Researcher: The target is a DUF7352 domain-containing protein from Pseudomonadota.

Target sequence: MKTIWKYTLQPDIILEMPAGAEVLSVREQGDEINMWALVDPNAEKEERRFMGFGTGHDVPSAMFKKFIGTAHLQGGSLVFHVFETYL

Starting minibinder: NEEEYSREELAKLLEEAVKNNDDEAVEKIIEEYEKLKEEDPEKYYSNILEFMIFDYRLAKEEKEKEAQ

The predicted pose of the binder on its target:
Amino acid sequence: MKTIWKYTLQPDIILEMPAGAEVLSVREQGDEINMWALVDPNAEKEERRFMGFGTGHDVPSAMFKKFIGTAHLQGGSLVFHVFETYL
Amino acid sequence: NEEEYSREELAKLLEEAVKNNDDEAVEKIIEEYEKLKEEDPEKYYSNILEFMIFDYRLAKEEKEKEAQ
């Protein structure tokens, strides 16, 4: 059985997630940047890392595994691009 | 007697200071946030401020590398 869990992100965070969790989306919700994933709650946990970057920076793209999405905060004046990265 | 900024006020102040390229104001706002967060994280922790500060620090490192 799978379900959907919410994770609140930080700019560089290592999360403990059920193995095989499928990241669905990232979005701003109030003053938070949240990520939702489809998970098997009984699966063994593993570590996964996520980073967010503002537009225009040099980024450590060699570390990027997958683009997750873009979040807009403060009415759109702040834009952050979220990636899953290697540990 | 002491005035305290809320986390919402700090975020607005930080956004304006960054927009105005006022690095001295930015550093003071970050220092105040970090102090308040350490004293009472349940009251002062702000996900928006964490992202804004990370973004600012990355930009500052880029500028320092270019100036060398």

Modeller: All structures and binding effects here are inferred by computation, not measured.

Researcher: What happens with isoleucine in place of the binder's Phe51, glutamine in place of Asp55 and serine in place of Glu62?

Modeller: Predicted affinity decreases sharply from the starting design. Originally, Phe51 sits against target Leu9, Gln10, Pro11, Ile33 and Phe80. Asp55 hydrogen-bonds to target His57 and the Gly54 backbone, and Glu62 to the backbone of target Asp58. The new design cannot be placed reliably, so the cost of each replacement is unclear.

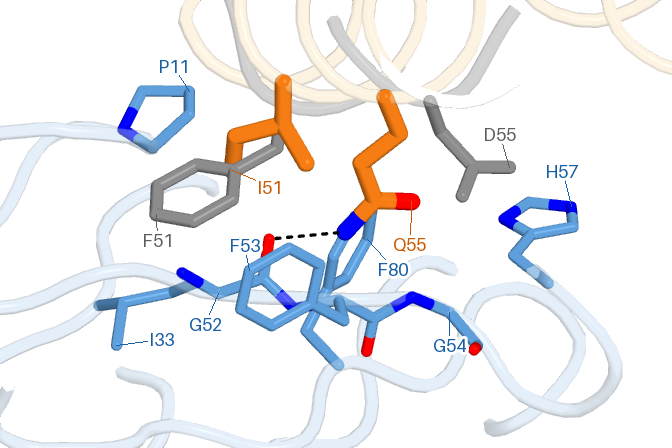
Isoleucine in place of Phe51 and glutamine in place of Asp55, with old side chains gray, new ones orange, and target residues including Pro11 and His57 blue. These views use one predicted model apiece and draw its polar contacts as dashes; the text follows the consensus of the predictions, so the two can differ.

Researcher: Back on the starting design, what about histidine in place of Ile48?

Modeller: That ranks lower. Ile48 rests on target Asp31, and their backbones share a hydrogen bond. Histidine leaves the binding arrangement uncertain; its polar ring may fit less well than an aliphatic side chain.

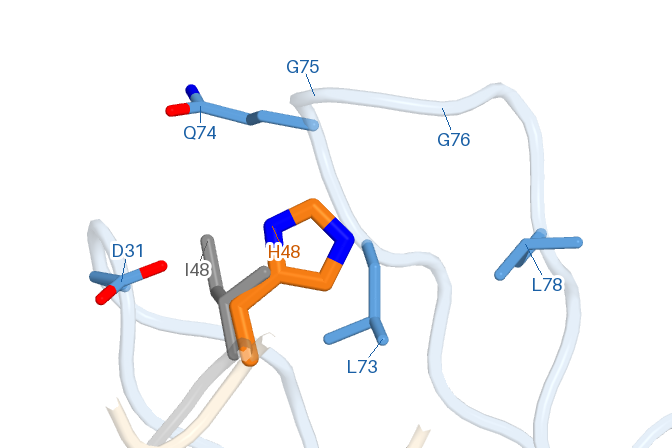
Histidine in place of Ile48, with target Asp31, Leu73 and Gln74.

Researcher: And leucine in place of both Glu15 and Asp55, with tyrosine in place of Phe54?

Modeller: The combination is expected to reduce affinity. Glu15 hydrogen-bonds to target Gln74 and Ser77, while Phe54 lies against target Pro11 and Phe53. No dependable complex emerges, but leucine side chains cannot supply the hydrogen bonds of either acid, which may contribute.

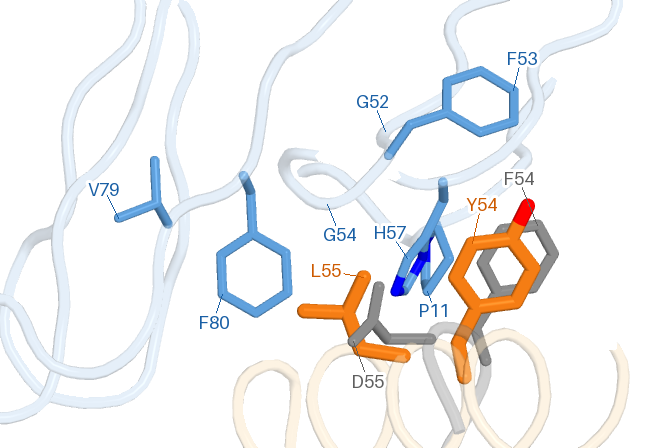
Leucine in place of Asp55 and tyrosine in place of Phe54, with target Pro11, Phe53 and His57.

Researcher: What does leucine in place of Asp55 do alone?

Modeller: It also ranks below the starting design, with its contacts unresolved. Leucine branches like aspartate but is nonpolar, suggesting that the hydrogen bonds around target Gly54 and His57 matter more than simply filling the space.

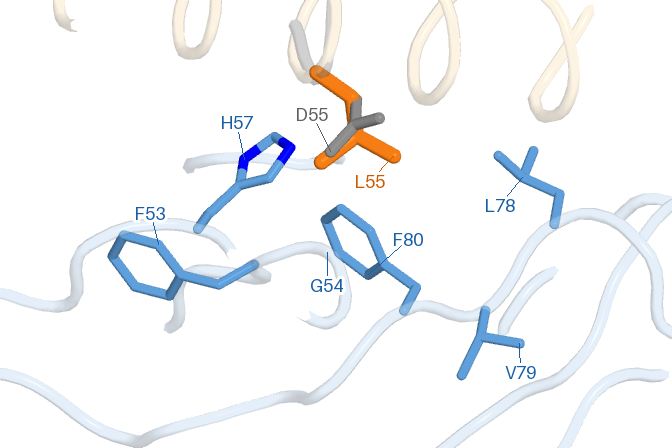
Leucine in place of Asp55, with target Gly54, His57 and Phe80.

Researcher: How about methionine in place of Phe54?

Modeller: Predicted affinity decreases. The new contacts are uncertain, but a flexible chain may cover target Pro11 and Phe53 less well than a flat aromatic ring.

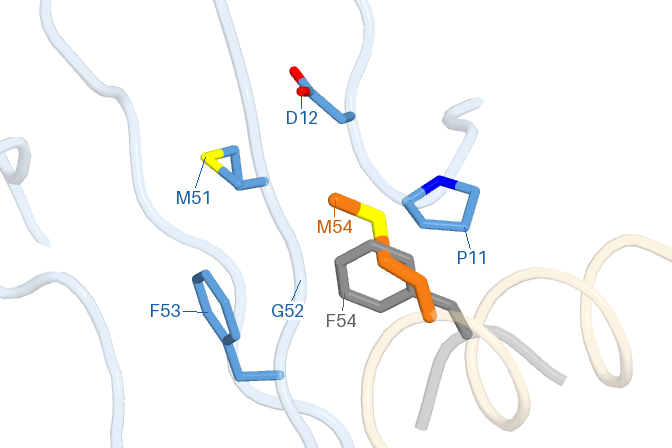
Methionine in place of Phe54, with target Pro11, Met51 and Phe53.

Researcher: And threonine in place of Asp55?

Modeller: This design is less likely to bind, by the model, so the starting design remains the best design so far. There is no trustworthy geometry to inspect. Threonine can hydrogen-bond, but it branches close to the backbone and may not reach target Gly54 and His57 as aspartate does.

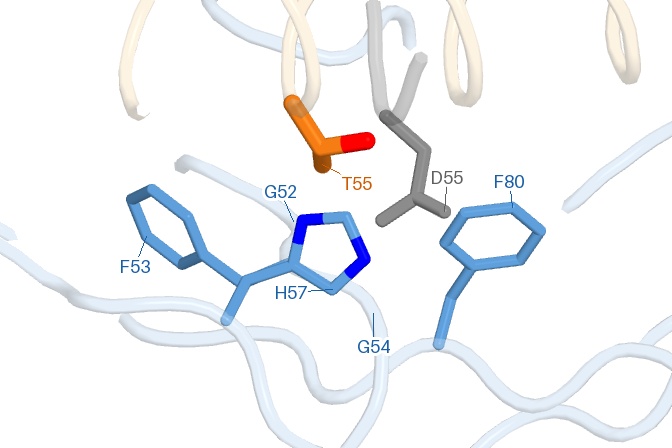
Threonine in place of Asp55, with target Gly52, Gly54 and His57.

Researcher: What about aspartate in place of Glu15, tryptophan in place of Phe51 and isoleucine in place of Ala59?

Modeller: Together they rank lower. They shorten the side chain that reaches target Gln74 and Ser77, enlarge the ring beside target Ile33 and Phe80, and add bulk where Ala59 only grazes target His57. With the binder's placement unsettled, none can be singled out.

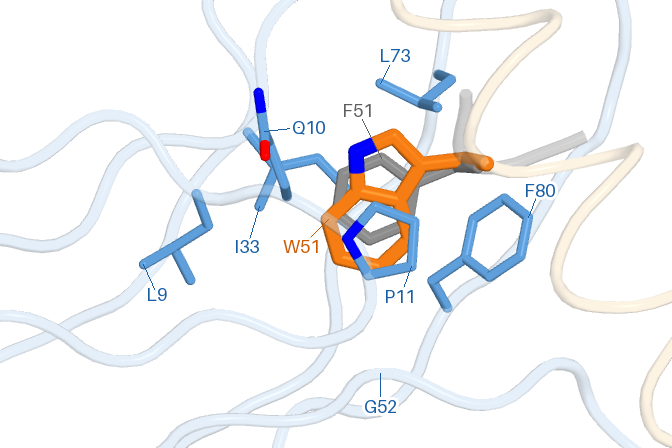
Tryptophan in place of Phe51, with target Leu9, Ile33 and Phe80.

Researcher: How does asparagine in place of Asp55 fare?

Modeller: It is expected to enhance affinity, and this becomes the best design so far. Asn55 keeps the hydrogen bond to the target's Gly54 backbone and adds one to the Gly52 backbone. It still touches target His57, though without a hydrogen bond, and trades contact with Phe80 for Phe53. An amide both donates and accepts hydrogen bonds, which probably suits this strand's backbone better than a carboxylate that only accepts. Nearby, binder Phe54 shifts from target Phe53 to Asp12 and Met51.

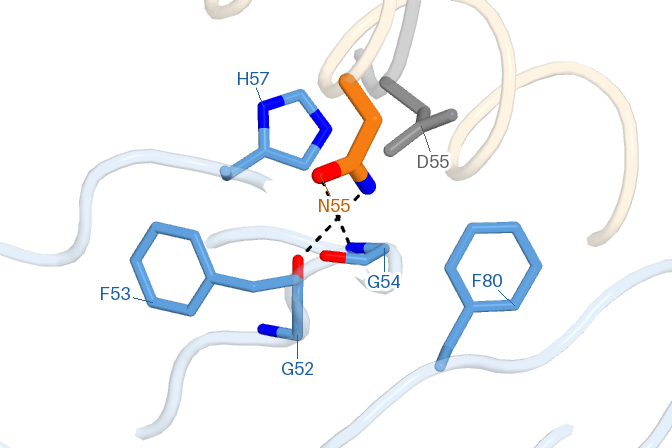
Asparagine in place of Asp55, with target Gly52, Phe53, Gly54 and His57.

Researcher: Keeping Asn55, what about leucine in place of Glu15, arginine in place of Phe54 and alanine in place of Glu62?

Modeller: That ranks far lower. It removes the side chains that hydrogen-bond to target Ser77 and His57, and puts a charge where Phe54 meets target Pro11, Asp12 and Met51. Any of these could hurt, and the modelled complex is too uncertain to say which.

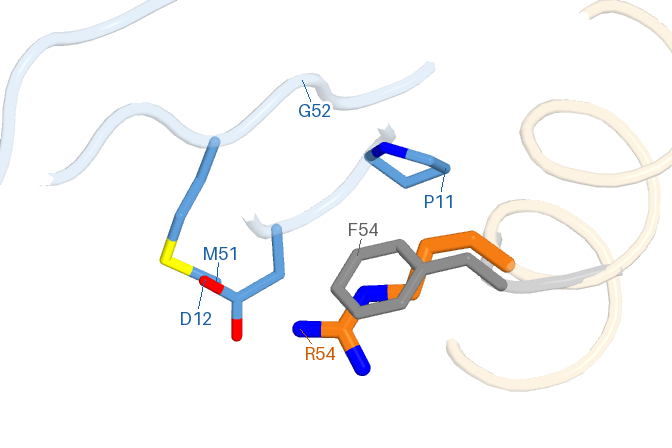
Arginine in place of Phe54, with target Pro11, Asp12 and Met51.

Researcher: And phenylalanine in place of Asn47?

Modeller: Predicted affinity decreases greatly. Asn47 hydrogen-bonds to the target backbone at Leu9 and Ile33 and leans on Glu32. Phenylalanine yields no reliable placement, plausibly because its ring is bulkier and cannot make those bonds.

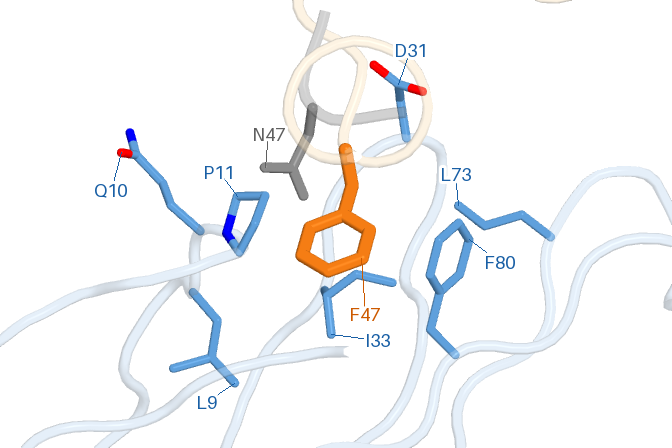
Phenylalanine in place of Asn47, with target Leu9, Asp31 and Ile33.

Researcher: What about glutamine in place of Glu50, arginine in place of Asn55 and alanine in place of Glu62?

Modeller: By the model, this is much less likely to bind. Beforehand, Glu50 touches target Pro11 and Glu62 hydrogen-bonds to target His57; the contacts afterwards are undetermined. Arginine may be too long to reproduce Asn55's bonds to the target strand, though its effect is not isolated.

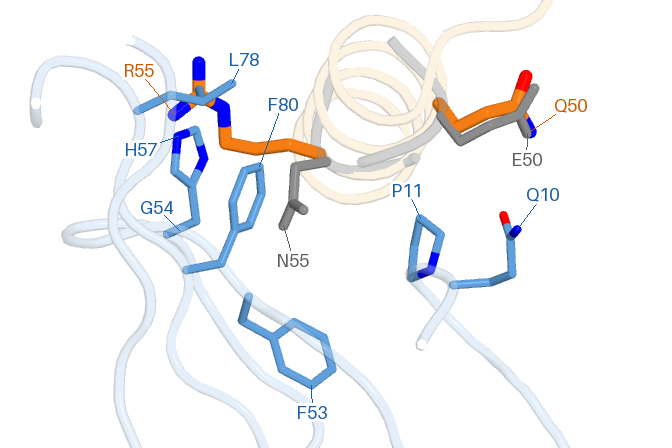
Arginine in place of Asn55 and glutamine in place of Glu50, with target Pro11, Gly54 and His57.

Researcher: And proline in place of Ala11, leucine in place of Ile48 and glutamate in place of Leu58?

Modeller: The design ranks lower. Leu48 keeps target Asp31 and Leu73, adds Gln74 and Leu78, and makes a backbone hydrogen bond with Asp31. However, Glu58 loses leucine's hold on target Phe53 and His57, and Pro11 lacks alanine's faint contact with target Gln74. Lost nonpolar packing, or proline disturbing the binder's first helix, may outweigh the added contacts.

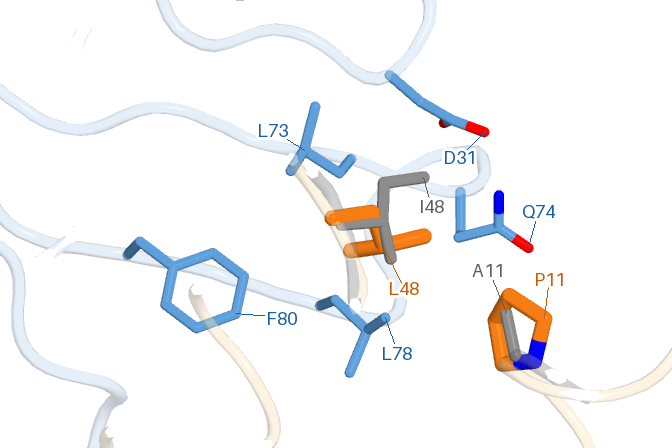
Leucine in place of Ile48 and proline in place of Ala11, with target Asp31, Leu73 and Gln74.

Researcher: How about tyrosine in place of Asn55, arginine in place of Leu58 and lysine in place of Glu66?

Modeller: They are expected to reduce affinity substantially, and the binder finds no clear position. Lysine removes a negative charge near target Asp58, but losing Asn55's bonds to the target backbone and Leu58's packing against target Phe53 and His57 may matter more.

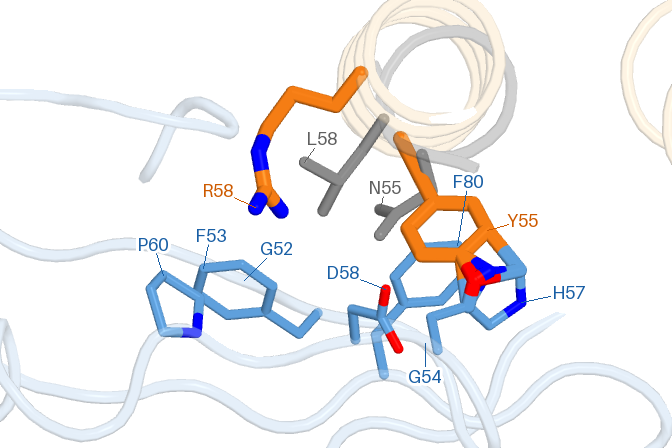
Tyrosine in place of Asn55 and arginine in place of Leu58, with target Phe53, Gly54 and His57.

Researcher: What does tryptophan in place of Phe51 do alone?

Modeller: Predicted affinity decreases relative to the best design so far. The larger ring keeps phenylalanine's contacts and also reaches target Val82. Meanwhile, binder Asn47 loses its backbone partners at target Leu9 and Ile33 and its contact with Glu32, bonding to the Asp31 backbone instead. In this setting, the extra packing may not repay that rearrangement.

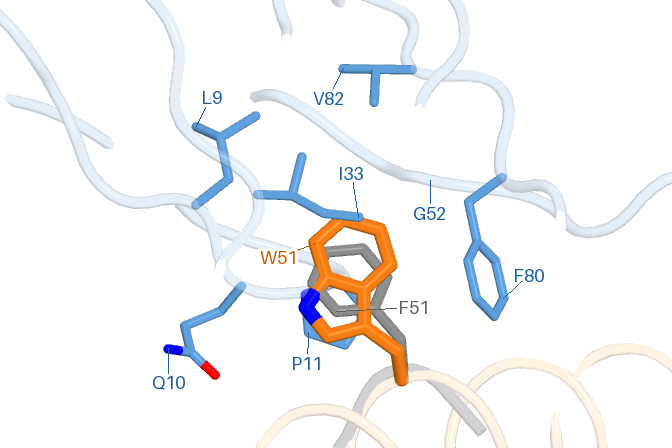
Tryptophan in place of Phe51, with target Leu9, Ile33, Phe80 and Val82.

Researcher: And tryptophan in place of Phe51 together with proline in place of Ile48 and methionine in place of Glu62?

Modeller: Predicted affinity increases greatly, making this the best design so far. Trp51 reaches target Leu73 as well as Val82. Pro48 keeps target Asp31 and Leu73 and adds Gln74, which also gains a hydrogen bond from binder Glu15. Met62 gives up glutamate's bond to target His57, but removes a like charge beside Asp58 and lies along Asp58, Val59 and Pro60.

Binder Asn47 switches partners just as it does with tryptophan alone, so that switch need not be damaging. Proline may steady the start of the binder's third helix, and methionine may suit the target loop better than an acid. Since tryptophan alone ranks lower, at least one companion appears to matter, but their shares are unknown.

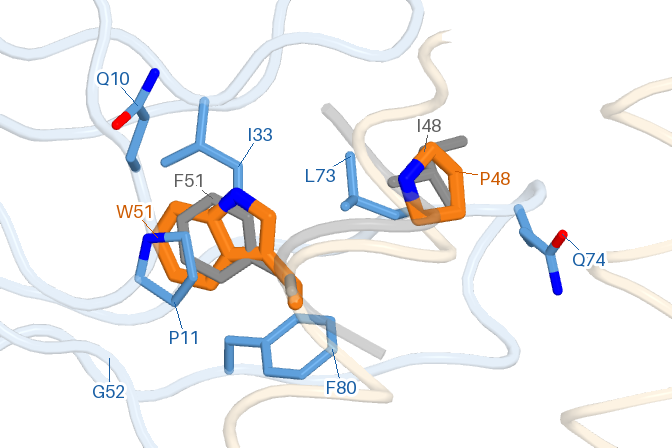
Tryptophan in place of Phe51 and proline in place of Ile48, with target Ile33, Leu73, Gln74 and Phe80.

Researcher: Carrying those three forward, what about phenylalanine in place of Ser46?

Modeller: Predicted affinity is essentially unchanged, so serine stays. This binder loop position goes from no lasting contact to touching target Asp31. That gain may be offset as binder Glu15 loses its bond to target Gln74, and binder Asn47 and Trp51 lose packing against target Asp31 and Leu73, respectively.

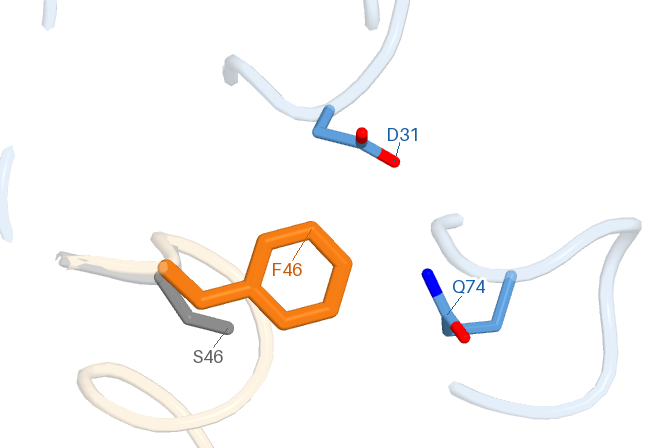
Phenylalanine in place of Ser46, with target Asp31 and Gln74.

Researcher: And asparagine in place of Glu50?

Modeller: It ranks far lower. Both side chains only brush the target around Pro11, so their own contacts do not explain this. Elsewhere, binder Glu15 loses its bonds to target Gln74 and Ser77, and Trp51 loses target Leu73, although contacts with target His57 and Pro60 appear. The effect may be indirect, since asparagine favors helices less than glutamate does.

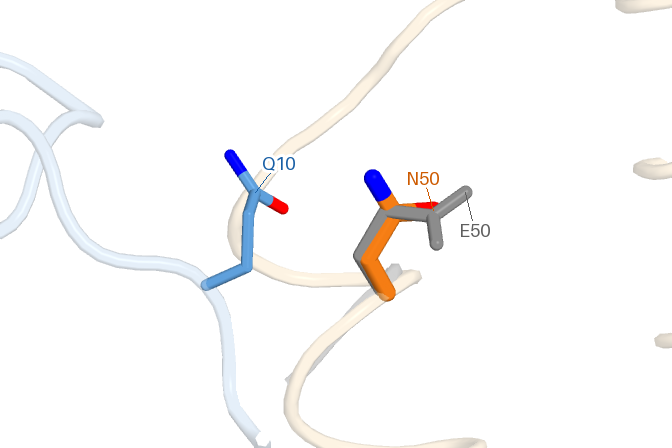
Asparagine in place of Glu50, with target Gln10.

Researcher: What about alanine in place of Glu15, with tyrosine in place of both Glu50 and Leu58?

Modeller: The model makes this much less likely to bind. Tyr50 rests on target Pro11, and Tyr58 keeps target Phe53 while adding Pro60. But Ala15 no longer reaches target Gln74, Ser77 or Leu78, binder Asn47 lets go of target Asp31, and Pro48 loses target Gln74. The added aromatic contact apparently cannot make up for these losses.

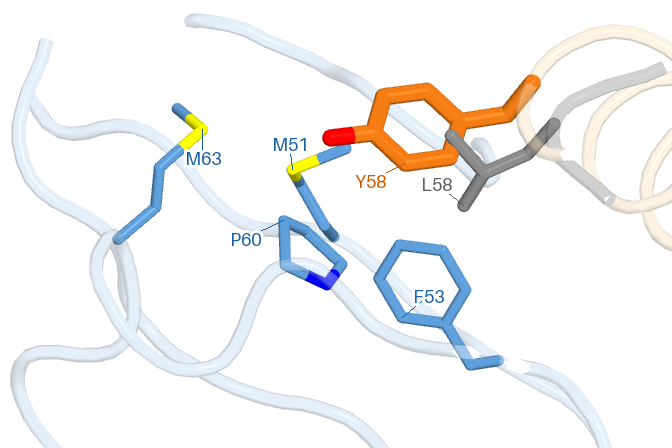
Tyrosine in place of Leu58, with target Phe53 and Pro60.

Researcher: And arginine in place of Glu15, phenylalanine in place of Trp51 and aspartate in place of Asn55?

Modeller: Predicted affinity decreases steeply. Arg15 hydrogen-bonds to target Gln74 but no longer to Ser77. Phe51 loses target Gly52, Leu73 and Val82, while Asp55 exchanges the bond to target Gly52 for one to His57. Binder Asn47 regains its original partners without rescuing the design. This fits a preference for Trp51 and Asn55 here, though arginine may also contribute.

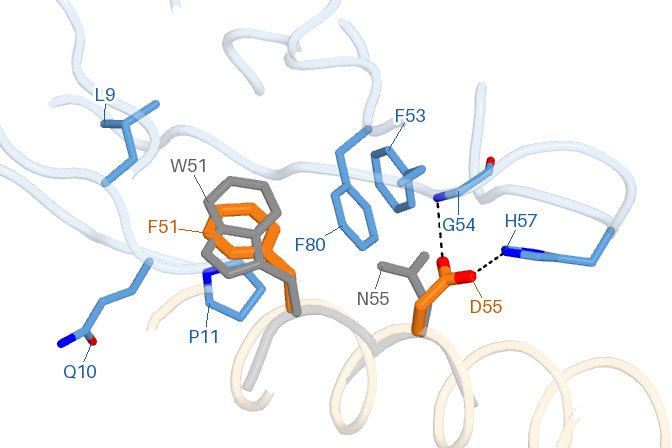
Phenylalanine in place of Trp51 and aspartate in place of Asn55, with target Pro11, Gly54, His57 and Phe80.

Researcher: Which design is best overall?

Modeller: The one carrying Pro48, Trp51, Asn55 and Met62. It ranks far higher than the starting design, and its interface is predicted with confidence.

Final sequence: NEEEYSREELAKLLEEAVKNNDDEAVEKIIEEYEKLKEEDPEKYYSNPLEWMIFNYRLAKEMKEKEAQ

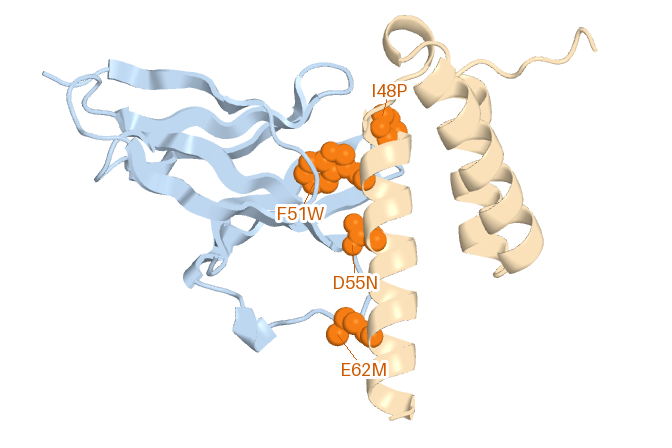
The final complex, with the target pale blue, the binder pale orange and side chains that differ from the start as orange spheres.

Researcher: What does this target want from a binder?

Modeller: The predictions favor a helix that combines nonpolar packing with hydrogen bonds to the target backbone. Binder position 51 takes an aromatic ring against target Leu9, Pro11, Ile33 and Phe80, with tryptophan favored only alongside Pro48 and Met62. Small amides flank it: Asn47 bonds to target Asp31, and Asn55, the one gain traced to a single replacement, bonds to target Gly52 and Gly54.

Around that core, the predictions favor an aromatic ring at binder position 54 and keeping Glu50 despite its slight contact. Evidence from combined replacements also supports leucine at 58 against target Phe53, uncharged methionine at 62 beside target Asp58, and glutamate at 15 for target Gln74 and Ser77. They argue against phenylalanine at 47, histidine at 48, and leucine or threonine at 55, and less directly against long side chains at 55 or charges at 54 and 58. Extra contact alone does not reliably raise predicted affinity, especially when hydrogen bonds elsewhere are lost.